# Mutating an antibody Fv against a bacterial cupin domain

The starting design was an antibody Fv modelled against a bacterial cupin type-2 domain-containing protein. All structures and binding outcomes here come from computation, not experiment.

Target: MKTATEVVKLDHVISDLLPSCQTGSVEVQRDIPHHEHEPHTHPCDELLHVIRGSITFYIDGEPFTCFKGDRLSLKRNTPHSSKAGPNGCTYVIAVLKS

Starting design: VH: QVQLQQSGPGLVKPSGTLSLTCAVSGASSSSSYYDSWVRQSPGRGLEWIGGISYTGKKKYSPSLKSRVTMSVDQPKNQFSLHLTSVTAADTAVYYCARQHFTDVYWGQGTLVTVSS VL: DIQLTQSPSSLSVSVGDRVTITCRASQAIRVFLAWYQQKPGKAPKLLLYAAIHLHSGVPSRFSGSGSGTDFTLTISSLQPEDFATYYCQHTQGLRFFGGGTKVEIK

Folding the sequences together gives this model.
Amino acid sequence: MKTATEVVKLDHVISDLLPSCQTGSVEVQRDIPHHEHEPHTHPCDELLHVIRGSITFYIDGEPFTCFKGDRLSLKRNTPHSSKAGPNGCTYVIAVLKS
Amino acid sequence: QVQLQQSGPGLVKPSGTLSLTCAVSGASSSSSYYDSWVRQSPGRGLEWIGGISYTGKKKYSPSLKSRVTMSVDQPKNQFSLHLTSVTAADTAVYYCARQHFTDVYWGQGTLVTVSS
Amino acid sequence: DIQLTQSPSSLSVSVGDRVTITCRASQAIRVFLAWYQQKPGKAPKLLLYAAIHLHSGVPSRFSGSGSGTDFTLTISSLQPEDFATYYCQHTQGLRFFGGGTKVEIK
């Protein structure tokens, strides 16, 4: 079995999630199974991309369940919380600075 | 274990108000959840009545919106349903539910009969 | 408003049969759909969330497919405990249920 499809090259992640004309940063987050993030906000827009596992967000009180390959746009100052699924979650967060 | 316990009268007169309360208890609750009321007329399908998120935002089924109100008592960890101007068409089993991310917990159901 | 149309309204089947139930949304809803099983006198039981993902403890003979407007629940080999009514539900905004599909013994 080949595992090459799970190799994520950093330049692909940056190019795909953070357009060349956009100032920002890219972060990698790993949540262990069932890890929960309390409700909070961020001052910047974010684009999230799930690499492995699953995670469910509440965004403005509505649930969004994301799996490998799913993307989620999160507008600045939007209350949200999350809980990683039974196999945890690894996801990338592109922070879009103005 | 999260448990939902329903309370409220099972008999309501026509033109009166149906009022039900759902009390949530059990293991430490997440601060993120979505609470719903659902009903089922005898021999018929499930009908979503409305919901309220942990943020306080409410949504109601358009067919019931003019007659329905949901409320929350956060200190008691309870949420309630009020349906005004009831008719025989409102006779149903009423369920409360709380969703914690991908888990959904249901109340035991309350048969409410609208009869003079 | 997003309406969910289930078909068929009922099925008469035997143990061991493959069962397929469909749910059609009036507008695209991506994967914001859940499937429930309900037995008489009981509250509904969540089977699948996000259209295709099994809830904890649900047997692997249950599977889901679809994205957008057309969704399917499949039971690969029906067991005696699977005779029940099945509902789809939109899981965002106005969370309407489909009309239900009653699966009965032949």
């Amino acid at each position: 079995m080949k595992t090459a499809t799970e190799v994520v090259k950093l330049d692909h992640v940056i190019s795909d999630l953070l357009p060349s004309c956009q100032t920002g940063s890219v972060e990698v987050q790993r949540d262990i199974p069932h890890h929960e993030h309390e409700p909070h906000t961020h001052p910047c827009d974010e684009l999230l991309h799930v690499i492995r596992g699953s995670i469910t967000f509440y965004i403005d009180g509505e649930p969004f369940t994301c799996f490998k390959g799913d993307r989620l746009s999160l507008k600045r100052n939007t209350p949200h919380s999350s809980k990683a699924g039974p196999n945890g979650c690894t996801y990338v967060i592109a922070v879009l600075k103005s | 274990q999260v448990q939902l316990q329903q309370s409220g009268p099972g008999l309501v007169k026509p033109s009166g108000t149906l009022s039900l309360t759902c009390a949530v208890s059990g293991a430490s609750s997440s601060s993120s959840y979505y609470d719903s009321w659902v009903r089922q007329s005898p021999g018929r399908g499930l009908e979503w009545i409305g919901g309220i998120s942990y943020t306080g935002k409410k949504k109601y089924s358009p067919s019931l919106k003019s007659r329905v109100t949901m409320s929350v008592d956060q200190p008691k960890n309870q949420f309630s349903l009020h349906l005004t101007s009831v008719t025989a068409a409102d006779t149903a089993v009423y369920y409360c539910a709380r969703q914690h991310f991908t888990d959904v917990y249901w109340g035991q159901g309350t048969l409410v009969t609208v009869s003079s | 408003d997003i309406q969910l149309t289930q078909s068929p309204s009922s099925l008469s089947v035997s143990v061991g049969d493959r069962v397929t139930i469909t749910c059609r949304a009036s507008q695209a809803i991506r994967v914001f759909l859940a499937w429930y099983q309900q037995k008489p006198g009981k509250a509904p039981k969540l089977l699948l969330y996000a259209a295709i993902h099994l809830h904890s403890g649900v047997p692997s003979r249950f599977s889901g497919s679809g994205s957008g407007t057309d969704f399917t629940l499949t039971i690969s080999s029906l067991q005696p405990e699977d005779f029940a009514t099945y509902y789809c539900q939109h899981t965002q905004g106005l969370r309407f249920f489909g009309g239900g599909t009653k699966v009965e013994i032949k």

Numbering runs sequentially along each chain. H: marks the heavy chain and L: the light chain, and target residues have no prefix.

H:Phe101, in CDR-H3, lay against the target's strands at Glu36, Thr56, Tyr58 and Ser81 to Lys83. CDR-H1 serines hydrogen-bonded to Glu36, Glu38 and Ser81, while CDR-H2 reached the loop residues Pro39, Asp60 and Gly61. The light chain followed the strand from Glu62 to Phe67, with L:Arg95 forming a salt bridge to Glu62.

## Round 1: H:Y54A

H:Y54A was predicted to be deleterious relative to the starting design. The CDR-H2 tyrosine had rested against Pro39 and Tyr58, whereas alanine made no lasting contact. Aromatic rings pair well with proline, and a methyl group was probably too short to substitute.

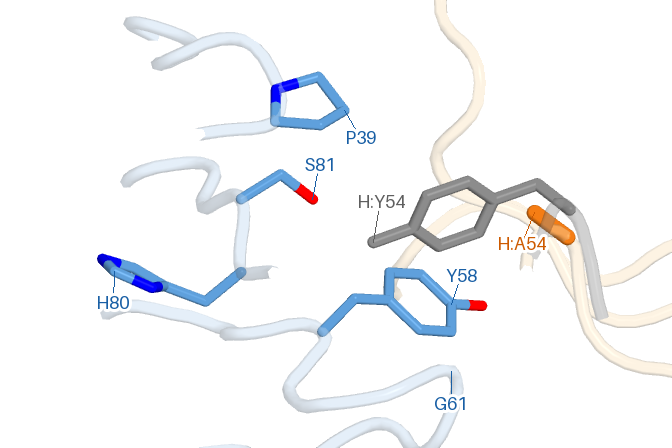
H:Y54A near Pro39 and Tyr58, with the old side chain gray, the new one orange and target residues blue. Throughout, dashed lines are the polar contacts of just the one model drawn; only those that persist from model to model count as bonds in the text.

## Round 2: H:S53V + H:F101Y + L:G93S

With H:S53V + H:F101Y + L:G93S, the modelled interface deteriorated sharply. Previously, H:Ser53 had touched Gly61, H:Phe101 had covered the patch around Tyr58, and the backbone of L:Gly93 had hydrogen-bonded to Glu62. All three grew larger, so crowding was plausible, but the mutant could not be placed reliably and no cause could be singled out.

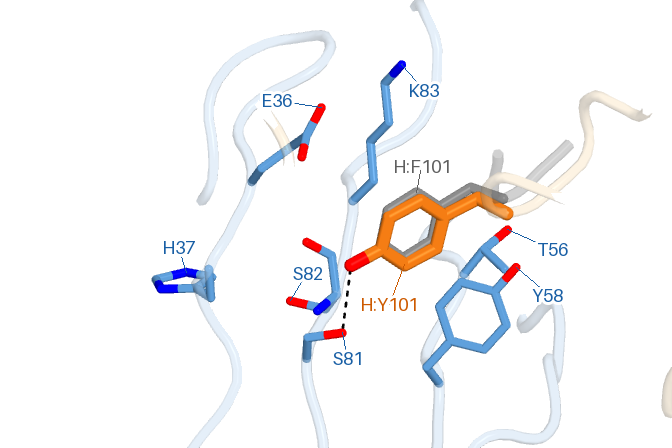
H:F101Y with Glu36, Thr56, Tyr58 and Ser81 to Lys83.

## Round 3: H:T55L + L:H53F

H:T55L + L:H53F was predicted to be beneficial and became the running best. In CDR-H2, threonine had only grazed Asp60 and Gly61, while leucine lay against both and reached Pro79. In CDR-L2, phenylalanine kept histidine's contact with Phe67 and added Ser54. Nearby, L:Val31 met Phe67 and L:Arg30 gained a salt bridge to Asp70. Greater nonpolar coverage probably helped, although the two contributions could not be separated.

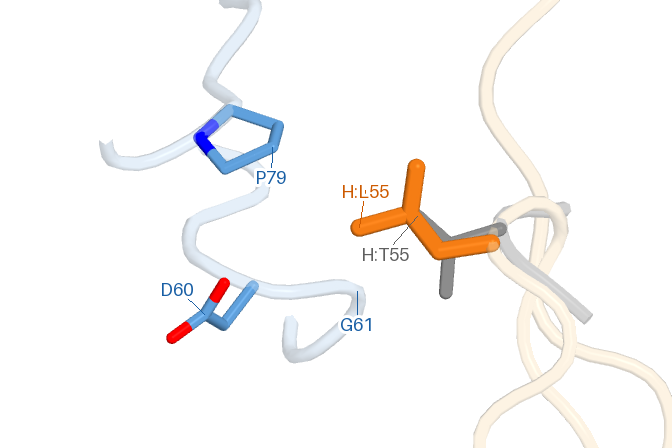
H:T55L beside Asp60, Gly61 and Pro79.

## Round 4: H:S32R + H:F101L

A large predicted loss against the running best followed H:S32R + H:F101L. H:Ser32 and H:Phe101 had both contacted Tyr58 and Ser81, and the mutant had no dependable binding pose. A long arginine may have crowded this shared patch, or leucine may have covered it less well than a flat ring.

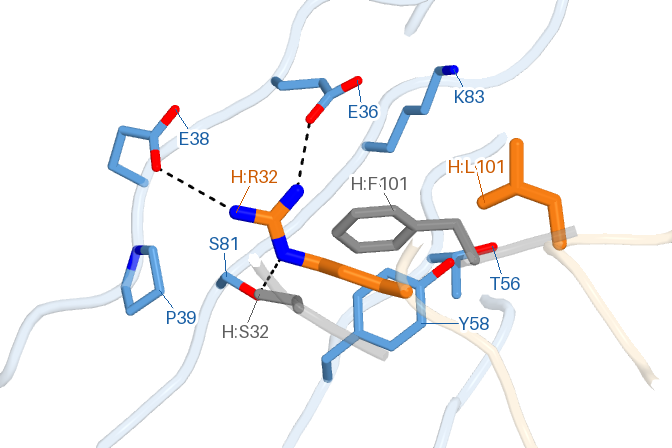
H:S32R + H:F101L with Glu36, Pro39, Tyr58, Ser81 and Lys83.

## Round 5: L:Q92K

L:Q92K improved the modelled interface and was carried forward. Like glutamine, this CDR-L3 lysine hydrogen-bonded to the Pro63 backbone and touched Phe64, but it also lay along Pro63. Its long aliphatic stem may have fitted the strand better. The heavy chain adjusted too: H:Ser32 moved from Tyr58 to Pro39, H:Tyr34 met Gly61, and H:Ser53 gained a hydrogen bond to Asp60.

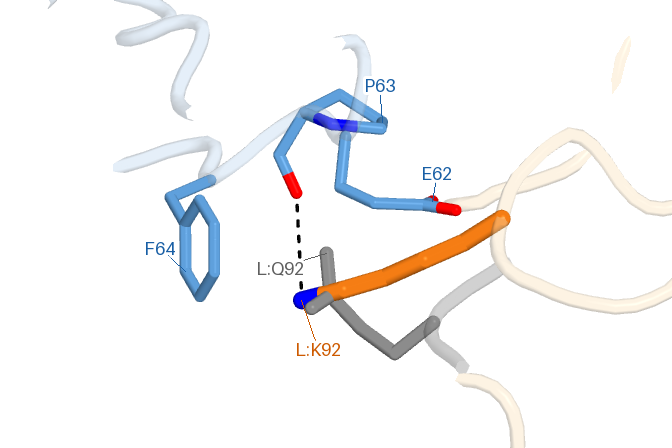
L:Q92K alongside Glu62, Pro63 and Phe64.

## Round 6: H:Y54K + L:K92I

H:Y54K + L:K92I was predicted to be strongly deleterious. Lysine at H:54 lost the tyrosine's contact with Pro39. Isoleucine at L:92 still touched Phe64, but its side chain could not hydrogen-bond to the Pro63 backbone. The binder shifted, and either loss may have contributed.

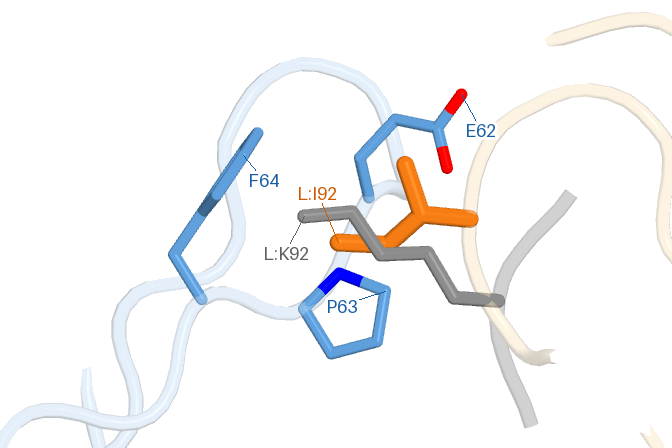
L:K92I beside Glu62, Pro63 and Phe64.

## Round 7: L:F53K + L:G93T

The modelled interface deteriorated markedly under L:F53K + L:G93T. L:Phe53 had spanned Ser54, Phe67 and Pro86, a largely nonpolar surface that lysine did not engage. Threonine at L:93 pressed on Pro63, the glycine's backbone hydrogen bond to Glu62 disappeared, and the pose changed. Lost ring packing and added bulk in CDR-L3 were both plausible causes.

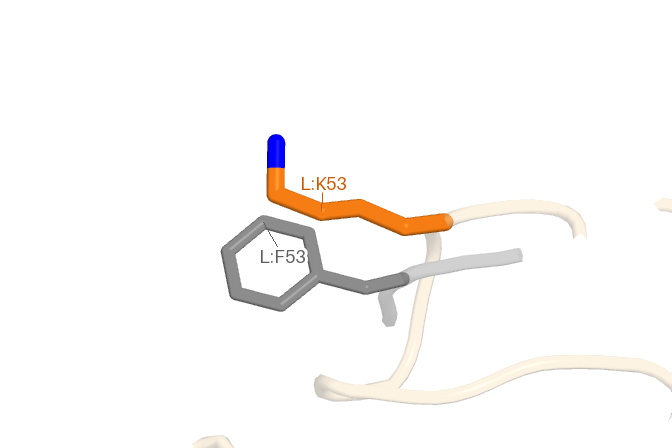
L:F53K with the old binder laid onto the new pose and no target residue close enough to draw.

## Round 8: H:S30F + H:K59N + L:F32E

H:S30F + H:K59N + L:F32E was predicted to be beneficial, giving a new running best. In CDR-L1, phenylalanine had covered Pro63 to Thr65. Glutamate kept the Pro63 contact and hydrogen-bonded to both the backbone and side chain of Thr65, which suggested that this strand suited a polar partner.

H:Asn59 replaced a salt bridge to Glu62 with a hydrogen bond, while H:Lys57 gained a salt bridge there. Neither serine nor phenylalanine at H:30 had a persistent target contact. No mutation could be credited individually.

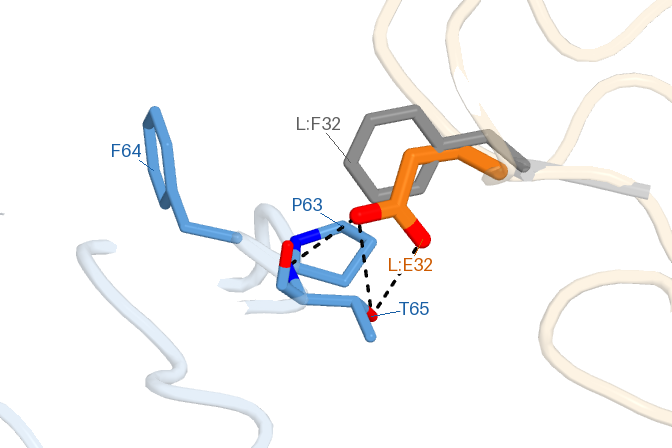
L:F32E against Pro63, Phe64 and Thr65.

## Round 9: H:F101Y + H:T102E + L:V31R

For H:F101Y + H:T102E + L:V31R, the prediction was strongly deleterious. H:Tyr101 added hydrogen bonds to Ser81 and the Ser82 backbone but lost Glu36. H:Glu102 formed a salt bridge with Lys83, replacing threonine's hydrogen bond and packing. L:Arg31 kept Phe67 and exchanged Thr65 for a salt bridge to Asp70. These contacts did not explain the size of the loss, though the cost of stripping water from new polar groups may have contributed.

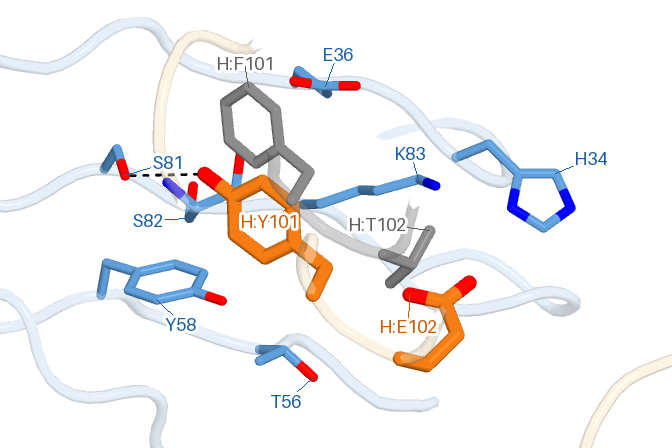
H:F101Y + H:T102E with Glu36, Tyr58 and Ser81 to Lys83.

## Round 10: H:S53D + L:G93Y

H:S53D + L:G93Y caused a steep deterioration of the modelled interface. H:Ser53 had hydrogen-bonded to Asp60, and L:Gly93 to Glu62. Neither replacement held a target contact, and as the binder moved, H:Leu55 and H:Lys57 also left Asp60. Aspartate may have been repelled by Asp60, and tyrosine may have been too bulky for the glycine's place.

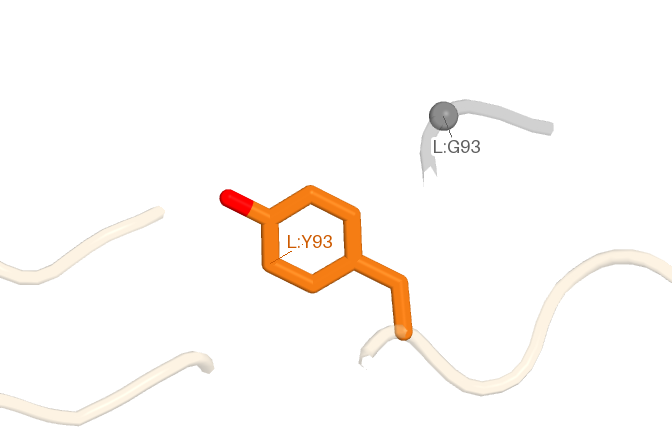
L:G93Y with the old binder superposed on the new pose and no target residue within drawing range.

## Round 11: H:S32T + H:F101V + L:R30Y

H:S32T + H:F101V + L:R30Y was predicted to be highly deleterious. Threonine preserved the serine's contact with Pro39. H:Val101 still touched Glu36, Tyr58 and Lys83, but lost Ser81, Ser82 and the backbone hydrogen bond to Tyr58. L:Tyr30 met Phe67 and hydrogen-bonded to Asp70, giving up arginine's salt bridge and its bond to the Thr65 backbone. Reduced coverage by CDR-H3 and the lost charge pair could both have mattered.

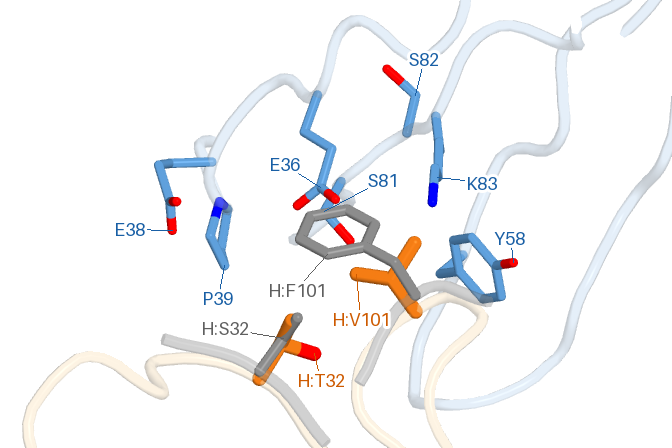
H:S32T + H:F101V with Glu36, Pro39, Tyr58 and Ser81 to Lys83.

## Round 12: H:S31R

The modelled interface deteriorated with H:S31R. Arginine turned the serine's hydrogen bond to Glu38 into a salt bridge and still touched Pro39. However, neighboring H:Ser32 left Pro39 for Tyr58 and Ser81, and H:Ser53 lost its bond to Asp60. The charge pair apparently did not repay the cost of accommodating a long side chain.

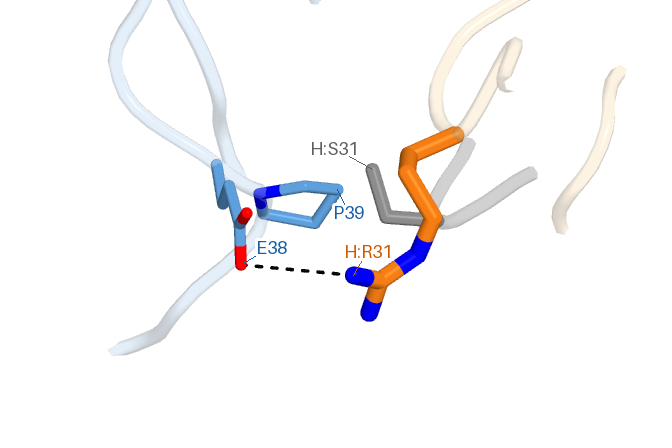
H:S31R next to Glu38 and Pro39.

## Round 13: L:G93A

L:G93A alone was predicted to be severely deleterious. Alanine touched Pro63, the backbone hydrogen bond to Glu62 vanished, and the binder shifted. This suggested that the position had no room for even a methyl group, or needed a backbone shape that favors glycine. The same constraint could have contributed in rounds 2, 7 and 10.

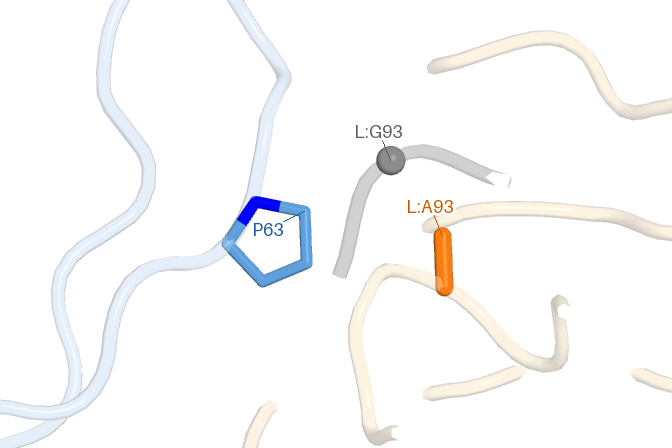
L:G93A near Pro63, with the old binder laid onto the new pose.

## Round 14: L:T91V

L:T91V was predicted to be neutral and was not retained. Threonine had only brushed Pro63, and the similarly sized valine made equally marginal contact with Glu62 and Pro63. The hydroxyl seemed dispensable, and losing the H:Lys57 salt bridge to Glu62 had no evident net cost.

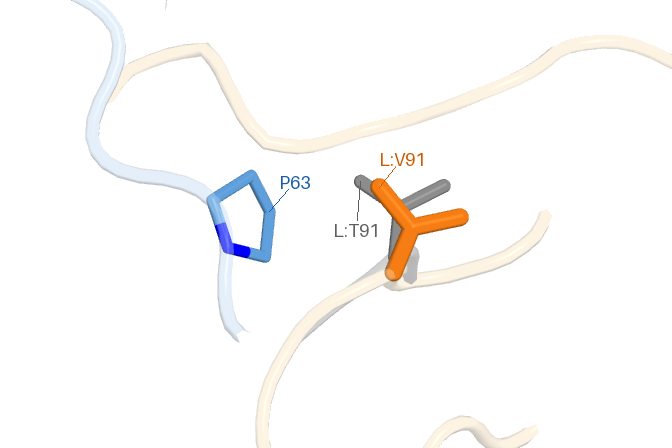
L:T91V near Pro63.

## Round 15: H:S32K + H:L55A + L:F53L

Combining H:S32K + H:L55A + L:F53L made the modelled interface deteriorate. H:Lys32 stayed on Pro39, although H:Ser31 and H:Tyr54 lost it. H:Ala55 gave up Pro79 and scarcely reached Asp60, while L:Leu53 retained Phe67 and Pro86 but not Ser54. Shrinking both side chains introduced in round 3 probably reduced coverage, though the lysine may have shared responsibility.

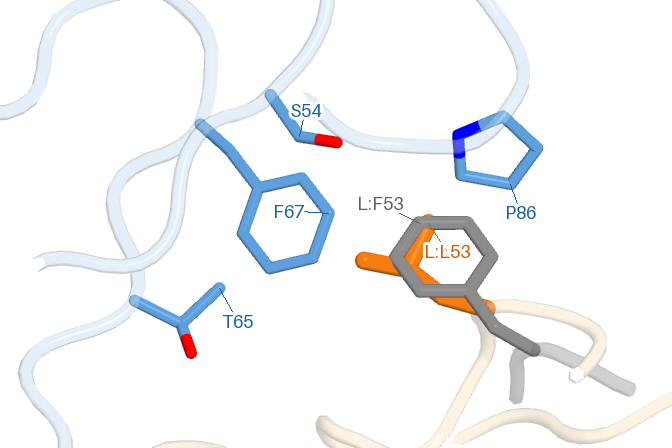
L:F53L with Ser54, Thr65, Phe67 and Pro86.

## Round 16: L:I52G

The predicted effect of L:I52G was deleterious. The CDR-L2 isoleucine had packed against Phe67, which glycine could not reach. H:Lys57 and L:Lys92 also lost contacts with Glu62. Reduced hydrophobic cover was the simplest explanation, perhaps compounded by a looser loop.

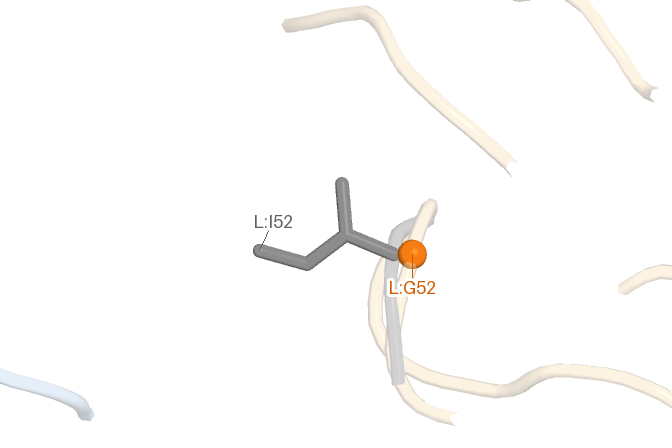
L:I52G with the old binder overlaid on the new pose and no target residue near enough to show.

## What the target wants from a binder

The best design came from round 8 and carried H:S30F + H:T55L + H:K59N + L:F32E + L:H53F + L:Q92K. Its interface was modelled with confidence and predicted to be far better than the starting one.

Final design: VH: QVQLQQSGPGLVKPSGTLSLTCAVSGASSFSSYYDSWVRQSPGRGLEWIGGISYLGKKNYSPSLKSRVTMSVDQPKNQFSLHLTSVTAADTAVYYCARQHFTDVYWGQGTLVTVSS VL: DIQLTQSPSSLSVSVGDRVTITCRASQAIRVELAWYQQKPGKAPKLLLYAAIFLHSGVPSRFSGSGSGTDFTLTISSLQPEDFATYYCQHTKGLRFFGGGTKVEIK

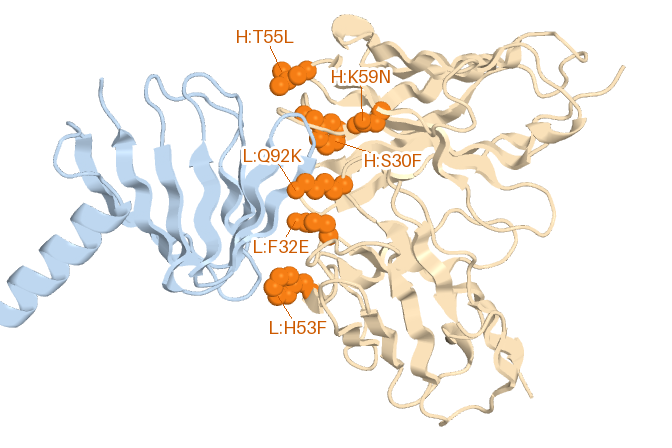
The final complex, with the target pale blue, the binder pale orange and side chains that differ from the start as orange spheres.

The predictions favored substantial aromatic or aliphatic side chains at three sites: H:Phe101 over Tyr58 and Ser81 to Lys83, H:Tyr54 and H:Leu55 against Pro39 and Pro79 respectively, and L:Ile52 and L:Phe53 around Phe67. Of these, only H:54 and L:52 were changed alone. Every design replacing H:Phe101 fared much worse, but each carried other mutations.

Along the Glu62 to Thr65 strand, the predictions favored glycine at L:93 and hydrogen-bonding side chains, namely L:Lys92 and, less certainly, L:Glu32. In the best model, the target's acidic residues were met by small serines at H:31 and H:53 and by positive charges at H:Lys57, L:Arg95 and L:Arg30.

The modelled outcomes argued against adding any side chain at L:93, trimming the hydrophobic contacts, or lengthening H:31 to gain a salt bridge. More tentatively, they disfavored an acidic residue facing Asp60. New charge pairs did not by themselves ensure better predicted binding.